# A nanobody against a bacterial stress-response A/B barrel protein

The site on this bacterial stress-response A/B barrel domain-containing protein poses a mixed chemical problem. A helical stretch displays alanine, leucine and proline among charged side chains, with a strand and loops alongside. A binder has to cover nonpolar surface while compensating any polar group it takes away from water.

Target sequence: MVLFEFNEEATKDVIDNIFIELSGLQACCPGILHYAGGPYSSPEGMNGGYTHGFLMTFDSAESRDIYLPHPEHERVKALILPHIENVVAFDCEDHS

Starting nanobody: QLQLVESGGGLVQAGGSLRLSCTASGSAYAMGWFRQGPGKEREFVAVINWSSGTTYYVDSVKGRFTISRDNAKNTLYLQMNSLKSEDTAVYYCAAYPSEYSGLRYWGKGTRVTVSS

Modelled complex:
């Protein structure tokens, strides 16, 4: 799970492209079960200043660990970095 | 506190080349170049991940500018070829201490002037 706060240099078109690129990462690696991402939309306002986020679900920690250093993941991270103010990544196991 | 010192700016004719350097006092997750033209806001130019060497460029410089680094010297470079008058700006070195924050350390900038 990843949350973003974008900086003042990030335009709507840039942010839209970022989410296109993030969604496209589903094709780079096996074991990605689900992707969802976009803007904060809750009326509660408990987003802590983060304006966007995405969730990516893997079938295993091994599949996630193949994804993390993958060249396509690194390319998308480099594309995002100039446009962020803050990022938090929270990688958890499914509680079952 | 990360210190960044740029050099290599100057006056160059259109179609010419310049190489900018930025020496960092410590390590960073990524480093990059931004520029500010006369009467304009500062804009992103290029970034490189320090360990992997993965790069990203703004479309207007793609194919003309090359960002690179020398990890042993803690030095960032920008090779600028086929310079145009619209490339005239103060060029700033930036360093990102981590991958999860937009916090950046900035150099004082080096001026590049492209004459026709």
């Amino acid at each position: 799970m990843v949350l973003f706060e974008f900086n003042e240099e990030a335009t709507k078109d840039v942010i839209d492209n970022i989410f296109i690129e993030l969604s496209g990462l589903q094709a780079c690696c096996p074991g990605i079960l689900h992707y969802a991402g976009g803007p904060y939309s809750s009326p509660e306002g408990m987003n802590g200043g983060y304006t966007h986020g995405f969730l990516m679900t893997f079938d295993s920690a091994e599949s996630r660990d193949i994804y993390l250093p993958h060249p396509e993941h690194e390319r998308v991270k480099a594309l995002i970095l100039p446009h962020i103010e803050n990022v938090v990544a929270f990688d958890c196991e499914d509680h079952s | 506190q990360l210190q960044l010192v740029e050099s290599g700016g100057g006056l160059v004719q259109a179609g010419g080349s310049l190489r900018l350097s930025c020496t960092a006092s410590g390590s960073a997750y990524a480093m990059g170049w931004f520029r500010q033209g006369p009467g304009k806001e500062r804009e992103f130019v290029a970034v490189i991940n320090w360990s992997s060497g993965t790069t990203y460029y703004v479309d207007s410089v793609k194919g003309r500018f090359t960002i690179s680094r020398d990890n042993a010297k803690n030095t960032l470079y920008l090779q600028m070829n086929s310079l145009k008058s619209e490339d005239t700006a103060v060029y700033y070195c930036a360093a990102y201490p981590s991958e999860y924050s937009g916090l950046r350390y900035w150099g004082k900038g080096t001026r590049v002037t492209v004459s026709s």

All structures and binding outcomes here come from computation, and none is measured. Numbering runs sequentially along each chain, without an antibody scheme, and residues are the binder's unless assigned to the target.

In the starting model, Tyr29 in the first binding loop, CDR1, lies against target Leu81, and framework Phe44 meets target Pro82. Around CDR2, Thr54 touches target Glu74, while Tyr56 covers target Ala78 and Leu79. In CDR3, Tyr96 also meets target Leu81, and Glu99 and Arg104 form salt bridges with target Lys77 and Glu9, respectively. The backbones of Tyr100 and Gly102 hydrogen-bond to those of target Val87 and Glu85. This nanobody is the first running best.

## Design 1: tyrosine 100 to isoleucine, serine 101 to tyrosine

The predicted effect is negative, and the start remains the running best. Tyr100 holds target Val87, while Ser101 only grazes target residues 84 to 87. The variant cannot be placed reliably. A ring replacing the small serine may crowd the strand, but either mutation could be responsible.

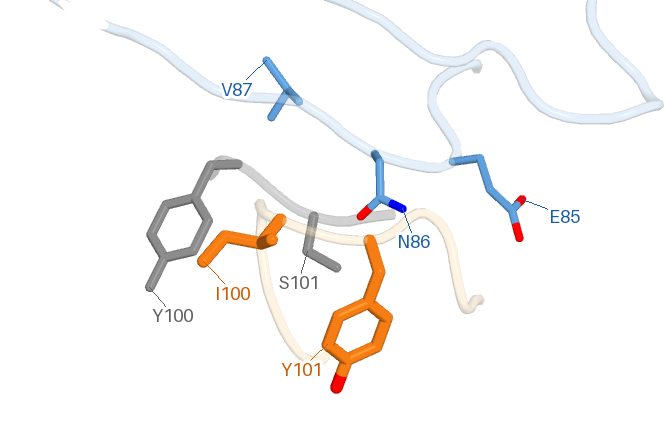
Tyrosine 100 to isoleucine and serine 101 to tyrosine, with old side chains gray, new ones orange, and target Glu85, Asn86 and Val87 blue. In every panel, a dashed line is a polar contact in that particular model; the text goes by what most predictions agree on, which may be fewer bonds.

## Design 2: threonine 54 to serine, tyrosine 100 to valine

Computed binding goes up, making this the running best. Ser54 still touches target Glu74, and Val100 keeps both the backbone hydrogen bond and the packing with target Val87. These unchanged contacts do not explain the gain, although valine's preference for an extended backbone may suit pairing with a strand.

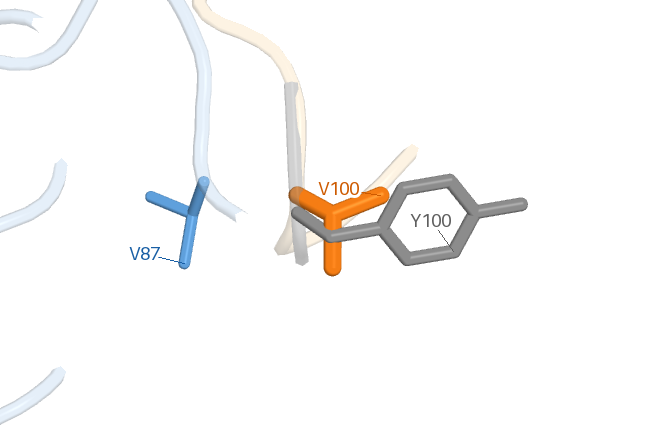
Tyrosine 100 to valine beside target Val87.

## Design 3: valine 100 to tryptophan, glycine 102 to arginine

This design is predicted to bind far more weakly than design 2. Both positions normally bond to the backbone of the target strand, at Val87 and Glu85, and no dependable arrangement emerges after the change. Two bulky side chains plausibly keep the backbones apart.

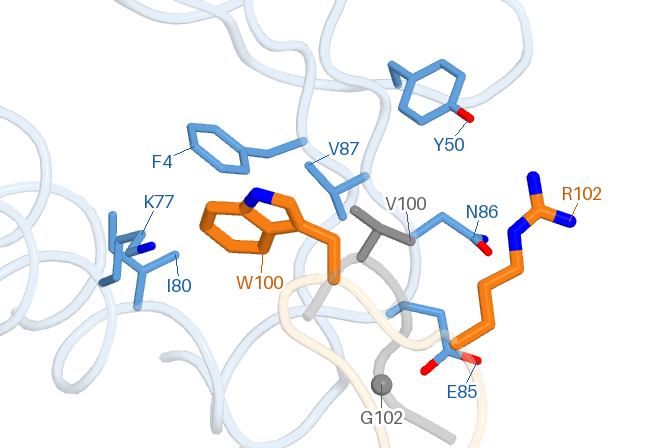
Valine 100 to tryptophan and glycine 102 to arginine, with target residues including Glu85, Asn86 and Val87.

## Design 4: tyrosine 96 to glutamine, arginine 104 to lysine

Computed binding is about level, so design 2 stays. Gln96 only brushes target Leu81, where tyrosine packed, and Lys104 forms a salt bridge with target Glu85 in place of arginine's with target Glu9.

The whole binder shifts. Tyr29 leaves target Leu81, Phe34 replaces Phe44 on target Pro82, and Phe44 replaces Val47 on target Ala78. Tyr56 gains a hydrogen bond to the backbone of target Pro71. Gains and losses appear to cancel.

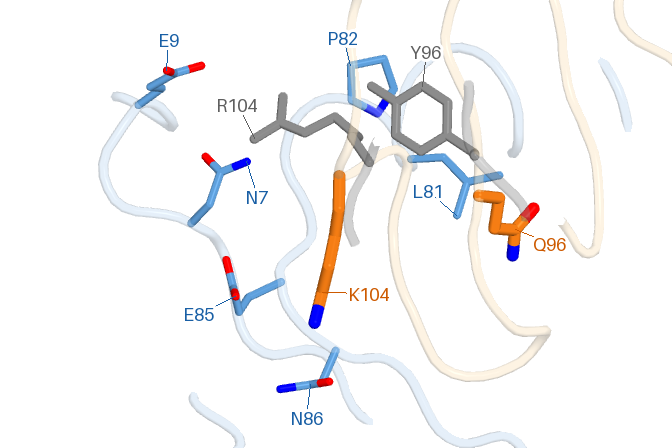
Tyrosine 96 to glutamine and arginine 104 to lysine, with target residues including Glu9, Leu81 and Glu85.

## Design 5: tyrosine 29 to glycine, tyrosine 96 to arginine

The predicted effect is strongly negative. In the running best, both rings rest on target Leu81, and without them the model finds no convincing fit. Removing one side chain and putting a charge on the other probably deprives that leucine of its nonpolar cover.

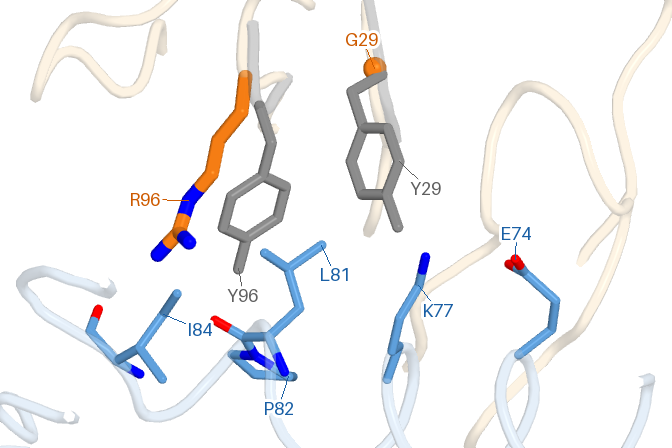
Tyrosine 29 to glycine and tyrosine 96 to arginine, laid onto the earlier pose near target Lys77, Leu81 and Pro82.

## Design 6: asparagine 49 to leucine, serine 54 to threonine

Computed binding goes up sharply, and this becomes the running best, with Val100 retained. In CDR2, Asn49 hardly reaches target Glu74, whereas Leu49 packs against target Glu74 and Ala78. The restored Thr54 touches target Arg75 as well as Glu74.

Leucine likely suits the nonpolar patch formed by alanine's methyl group and glutamate's carbon stem, since even charged residues offer hydrocarbon surface. Both mutations add contacts, so neither earns sole credit.

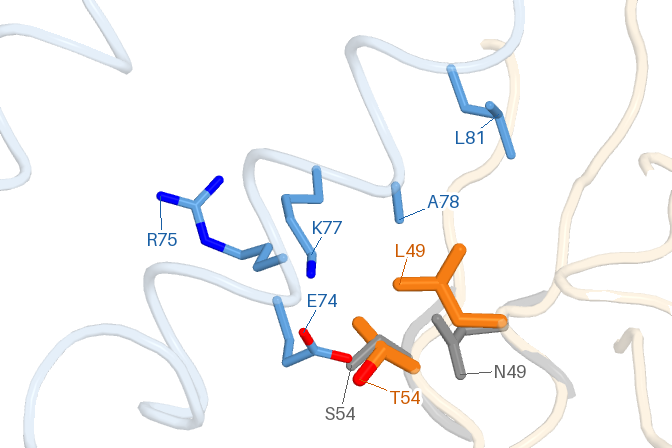
Asparagine 49 to leucine and serine 54 to threonine near target Glu74, Arg75 and Ala78.

## Design 7: leucine 49 to isoleucine, valine 100 to tyrosine

The variant is predicted to bind more weakly than design 6. Ile49 keeps target Ala78 but loses target Glu74, perhaps because it branches closer to the backbone than leucine does. Tyr100 makes the same contacts with target Val87 as valine, though it may share the cost.

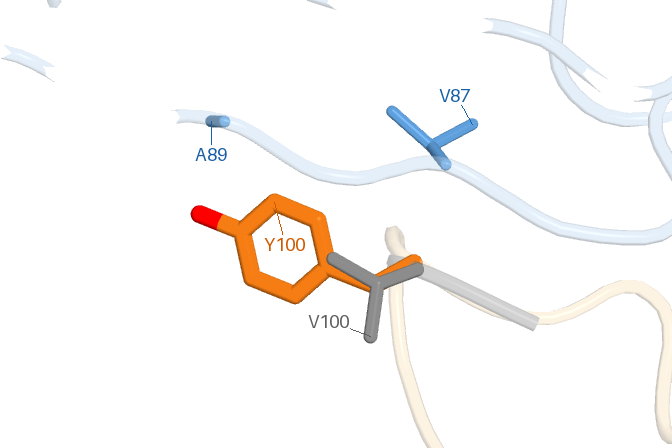
Valine 100 to tyrosine beside target Val87 and Ala89.

## Design 8: tyrosine 29 to glutamate, tyrosine 56 to arginine

Computed binding goes down steeply. Tyr29 normally covers target Leu81, and Tyr56 covers target Ala78 and Leu79. The variant has no trustworthy placement, probably because charged groups are costly to bury against hydrocarbon that offers them no partner.

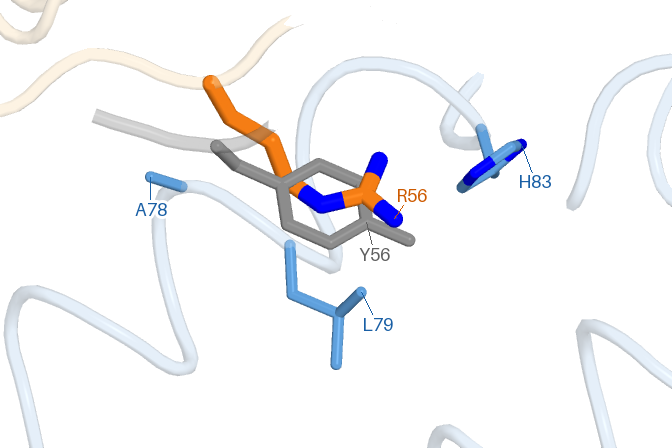
Tyrosine 56 to arginine near target Ala78, Leu79 and His83.

## Design 9: tyrosine 29 to leucine, arginine 104 to tyrosine

This pair has a large negative predicted effect. Leucine is nonpolar but may not reproduce the ring's fit on target Leu81, and neutral tyrosine cannot replace the salt bridge from Arg104 to target Glu9. The modelled complex is too uncertain to show which matters more.

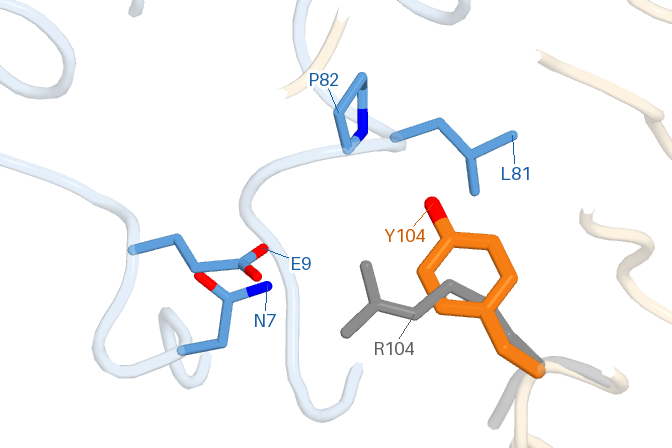
Arginine 104 to tyrosine, laid onto the earlier pose near target Asn7, Glu9, Leu81 and Pro82.

## Design 10: leucine 49 to asparagine, glycine 102 to alanine

The nanobody is predicted to bind far more weakly, and its position on the target becomes uncertain. Asparagine presumably gives up leucine's packing on target Glu74 and Ala78. Yet earlier designs dock with Asn49, which suggests that adding a methyl group where Gly102 bonds to target Glu85 also does harm.

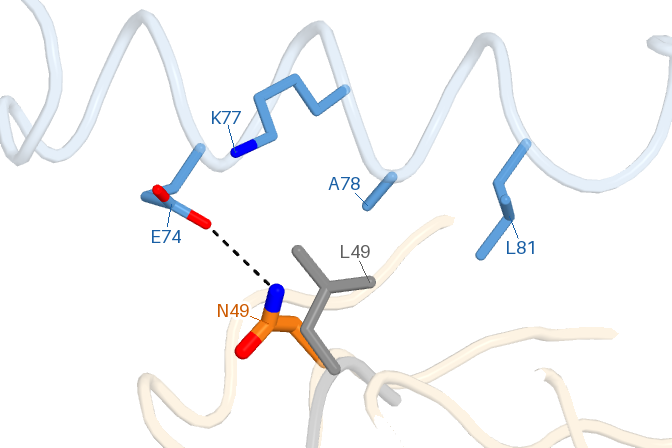
Leucine 49 to asparagine near target Glu74, Lys77, Ala78 and Leu81.

## Design 11: glutamate 99 to aspartate, glycine 102 to alanine

Computed binding falls far below that of design 6. Asp99 keeps the salt bridge to target Lys77, which also gains a hydrogen bond from Tyr29. Ala102 touches target Ile84 and Glu85 but lacks glycine's backbone bond.

The losses spread along CDR3: Val100 loses its bond and packing with target Val87, and Arg104 loses its bridge to target Glu9. The added methyl, the shorter acid, or both may pull the loop out of alignment.

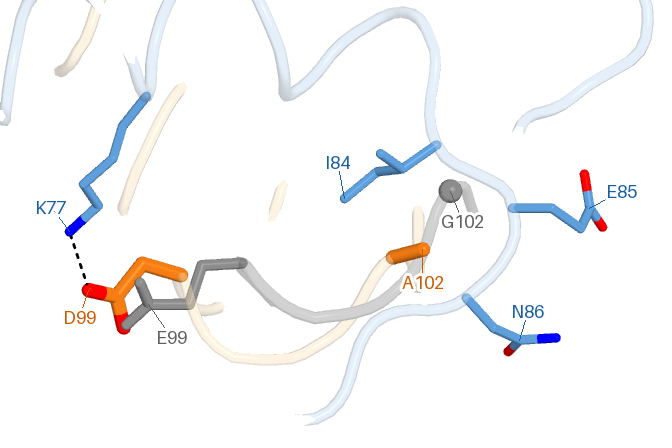
Glutamate 99 to aspartate and glycine 102 to alanine near target Lys77, Ile84, Glu85 and Asn86.

## Design 12: valine 100 to isoleucine, glycine 102 to arginine

The predicted effect is large and negative. Arg102 packs against target Asn86 and hydrogen-bonds to it, but the backbone bonds to target Glu85 and Val87 both disappear, and Ile100 only skims that valine. The new contact seems a poor exchange for backbone pairing.

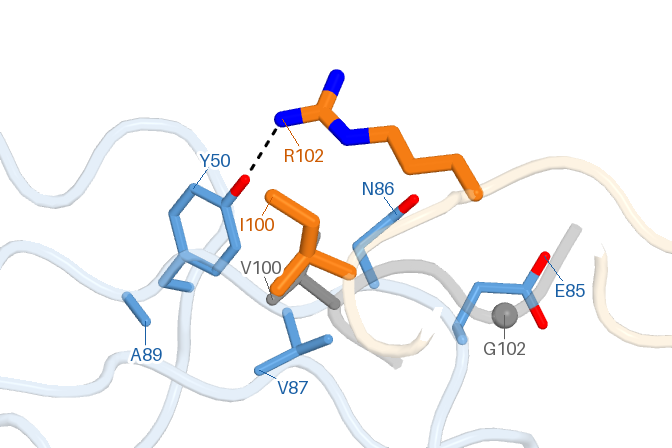
Valine 100 to isoleucine and glycine 102 to arginine near target Glu85, Asn86 and Val87, with the old binder laid onto the new pose.

## Design 13: glycine 102 to alanine, leucine 103 to phenylalanine

Computed binding goes down a long way, leaving design 6 as the running best. Neither residue at 103 makes lasting contact with the target, while Ala102 again trades the backbone bond for packing on target Ile84 and Glu85. Glycine can adopt backbone angles that other residues resist, and this bond may need them. An indirect effect of Phe103 remains possible.

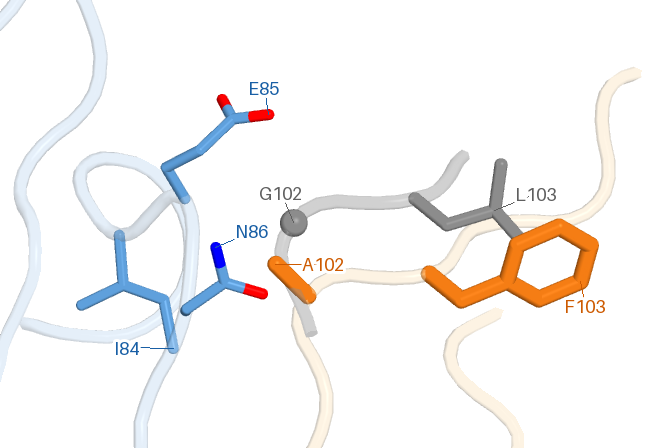
Glycine 102 to alanine and leucine 103 to phenylalanine, with target Ile84, Glu85 and Asn86.

## Design 14: valine 47 to isoleucine, leucine 49 to valine

Much weaker binding is predicted. At the base of CDR2, Ile47 keeps valine's contact with target Ala78 and adds target Leu81 and Pro82. However, the shorter Val49 scarcely reaches that alanine, and target Glu74 loses its packing with positions 49 and 54 and its hydrogen bond from Ser52. Extra packing further along the helix apparently cannot make up for releasing this glutamate.

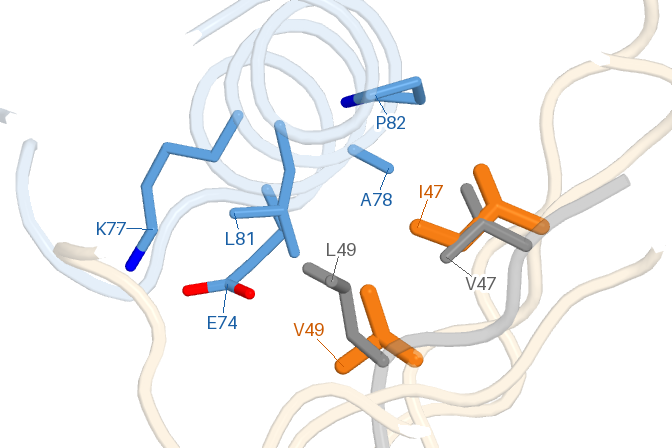
Valine 47 to isoleucine and leucine 49 to valine near target Glu74, Ala78, Leu81 and Pro82.

## Design 15: proline 97 to isoleucine, valine 100 to leucine

This design is predicted to bind more tightly and replaces design 6 as the running best. Position 97 in CDR3 has no persistent target contact before or after, and Leu100 preserves the backbone bond and packing with target Val87. The contacts leave the gain unexplained. Leucine may fit more snugly, or removing proline's ring may let the loop relax.

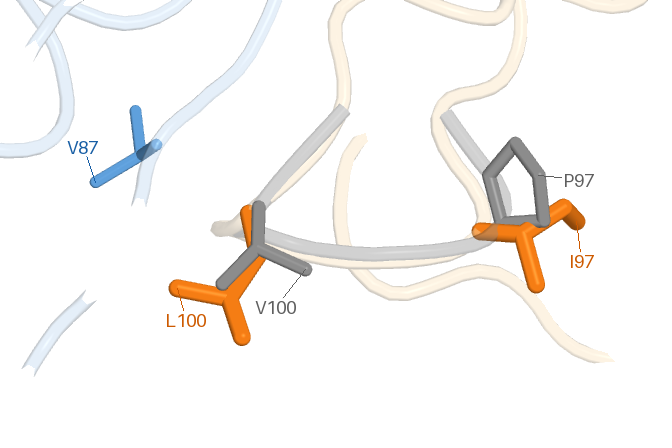
Proline 97 to isoleucine and valine 100 to leucine, with target Val87.

## Design 16: leucine 49 to arginine, serine 101 to phenylalanine

Against design 15, the predicted effect is strongly negative, and no reliable complex emerges. Arginine brings a charge to where leucine covers target Glu74 and Ala78, and any attraction to the glutamate may not repay the lost fit. Phenylalanine may also be too large where Ser101 lightly touches target Ile84 and Glu85, echoing design 1.

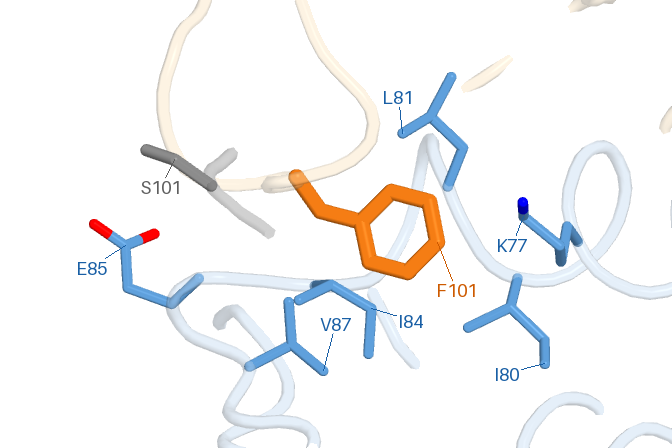
Serine 101 to phenylalanine among target residues including Ile80, Ile84, Glu85 and Val87.

## Design 17: glutamate 99 to arginine, arginine 104 to phenylalanine

Computed binding drops heavily, and the binder's placement is unresolved. Arg99 puts a positive charge where glutamate pairs with target Lys77, likely turning attraction into repulsion. In the running best, Arg104 only grazes target Asn7, Glu9 and Pro82, so the charge reversal is the likelier cause, though it is not tested alone.

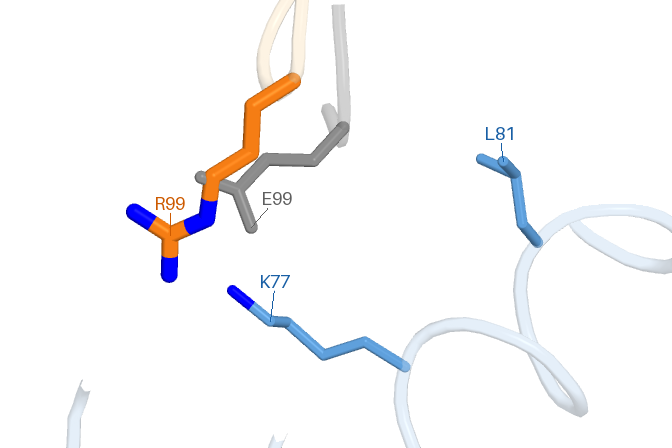
Glutamate 99 to arginine, laid onto the earlier pose near target Lys77 and Leu81.

## The overall best design

Design 15 ranks highest, with a confidently modelled interface, and is predicted to bind far more tightly than the start. It carries asparagine 49 to leucine, proline 97 to isoleucine and tyrosine 100 to leucine.

Final sequence: QLQLVESGGGLVQAGGSLRLSCTASGSAYAMGWFRQGPGKEREFVAVILWSSGTTYYVDSVKGRFTISRDNAKNTLYLQMNSLKSEDTAVYYCAAYISELSGLRYWGKGTRVTVSS

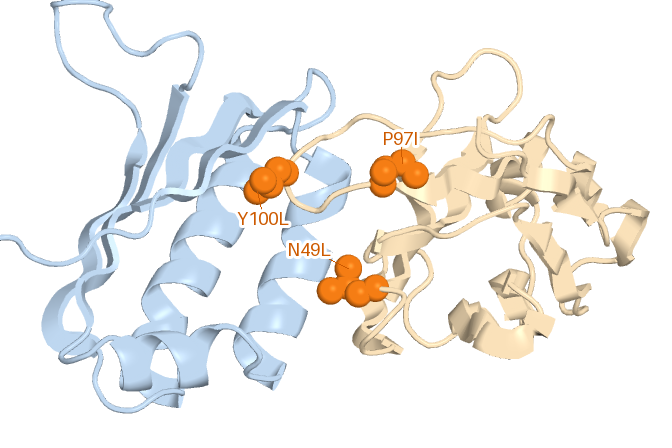
The whole final complex, with the target pale blue, the binder pale orange and side chains that differ from the start as orange spheres.

## What this target wants from a binder

Because the mutations come in pairs, preferences at single positions are inferences. Along the target helix, the predictions favor broad nonpolar cover: Tyr29 and Tyr96 on target Leu81, Phe44 on target Pro82, and Tyr56 on target Ala78 and Leu79. Glutamine at 96 is tolerated alongside Lys104 in a shifted pose. Leucine is the favored shape at 49, spanning target Glu74 and Ala78, while Ser52 and Thr54 help hold that glutamate. An acid at 99 complements target Lys77.

Along the target strand, the predictions favor backbone pairing, with leucine or valine at 100 against target Val87, a small serine at 101, and glycine at 102 bonded to target Glu85. They disfavor designs that put any side chain at 102, a ring at 101, a positive charge at 99, or charges in place of the tyrosines covering the helix. Added contacts do not improve predicted binding here when they come at the expense of the strand's backbone bonds or the hold on target Glu74.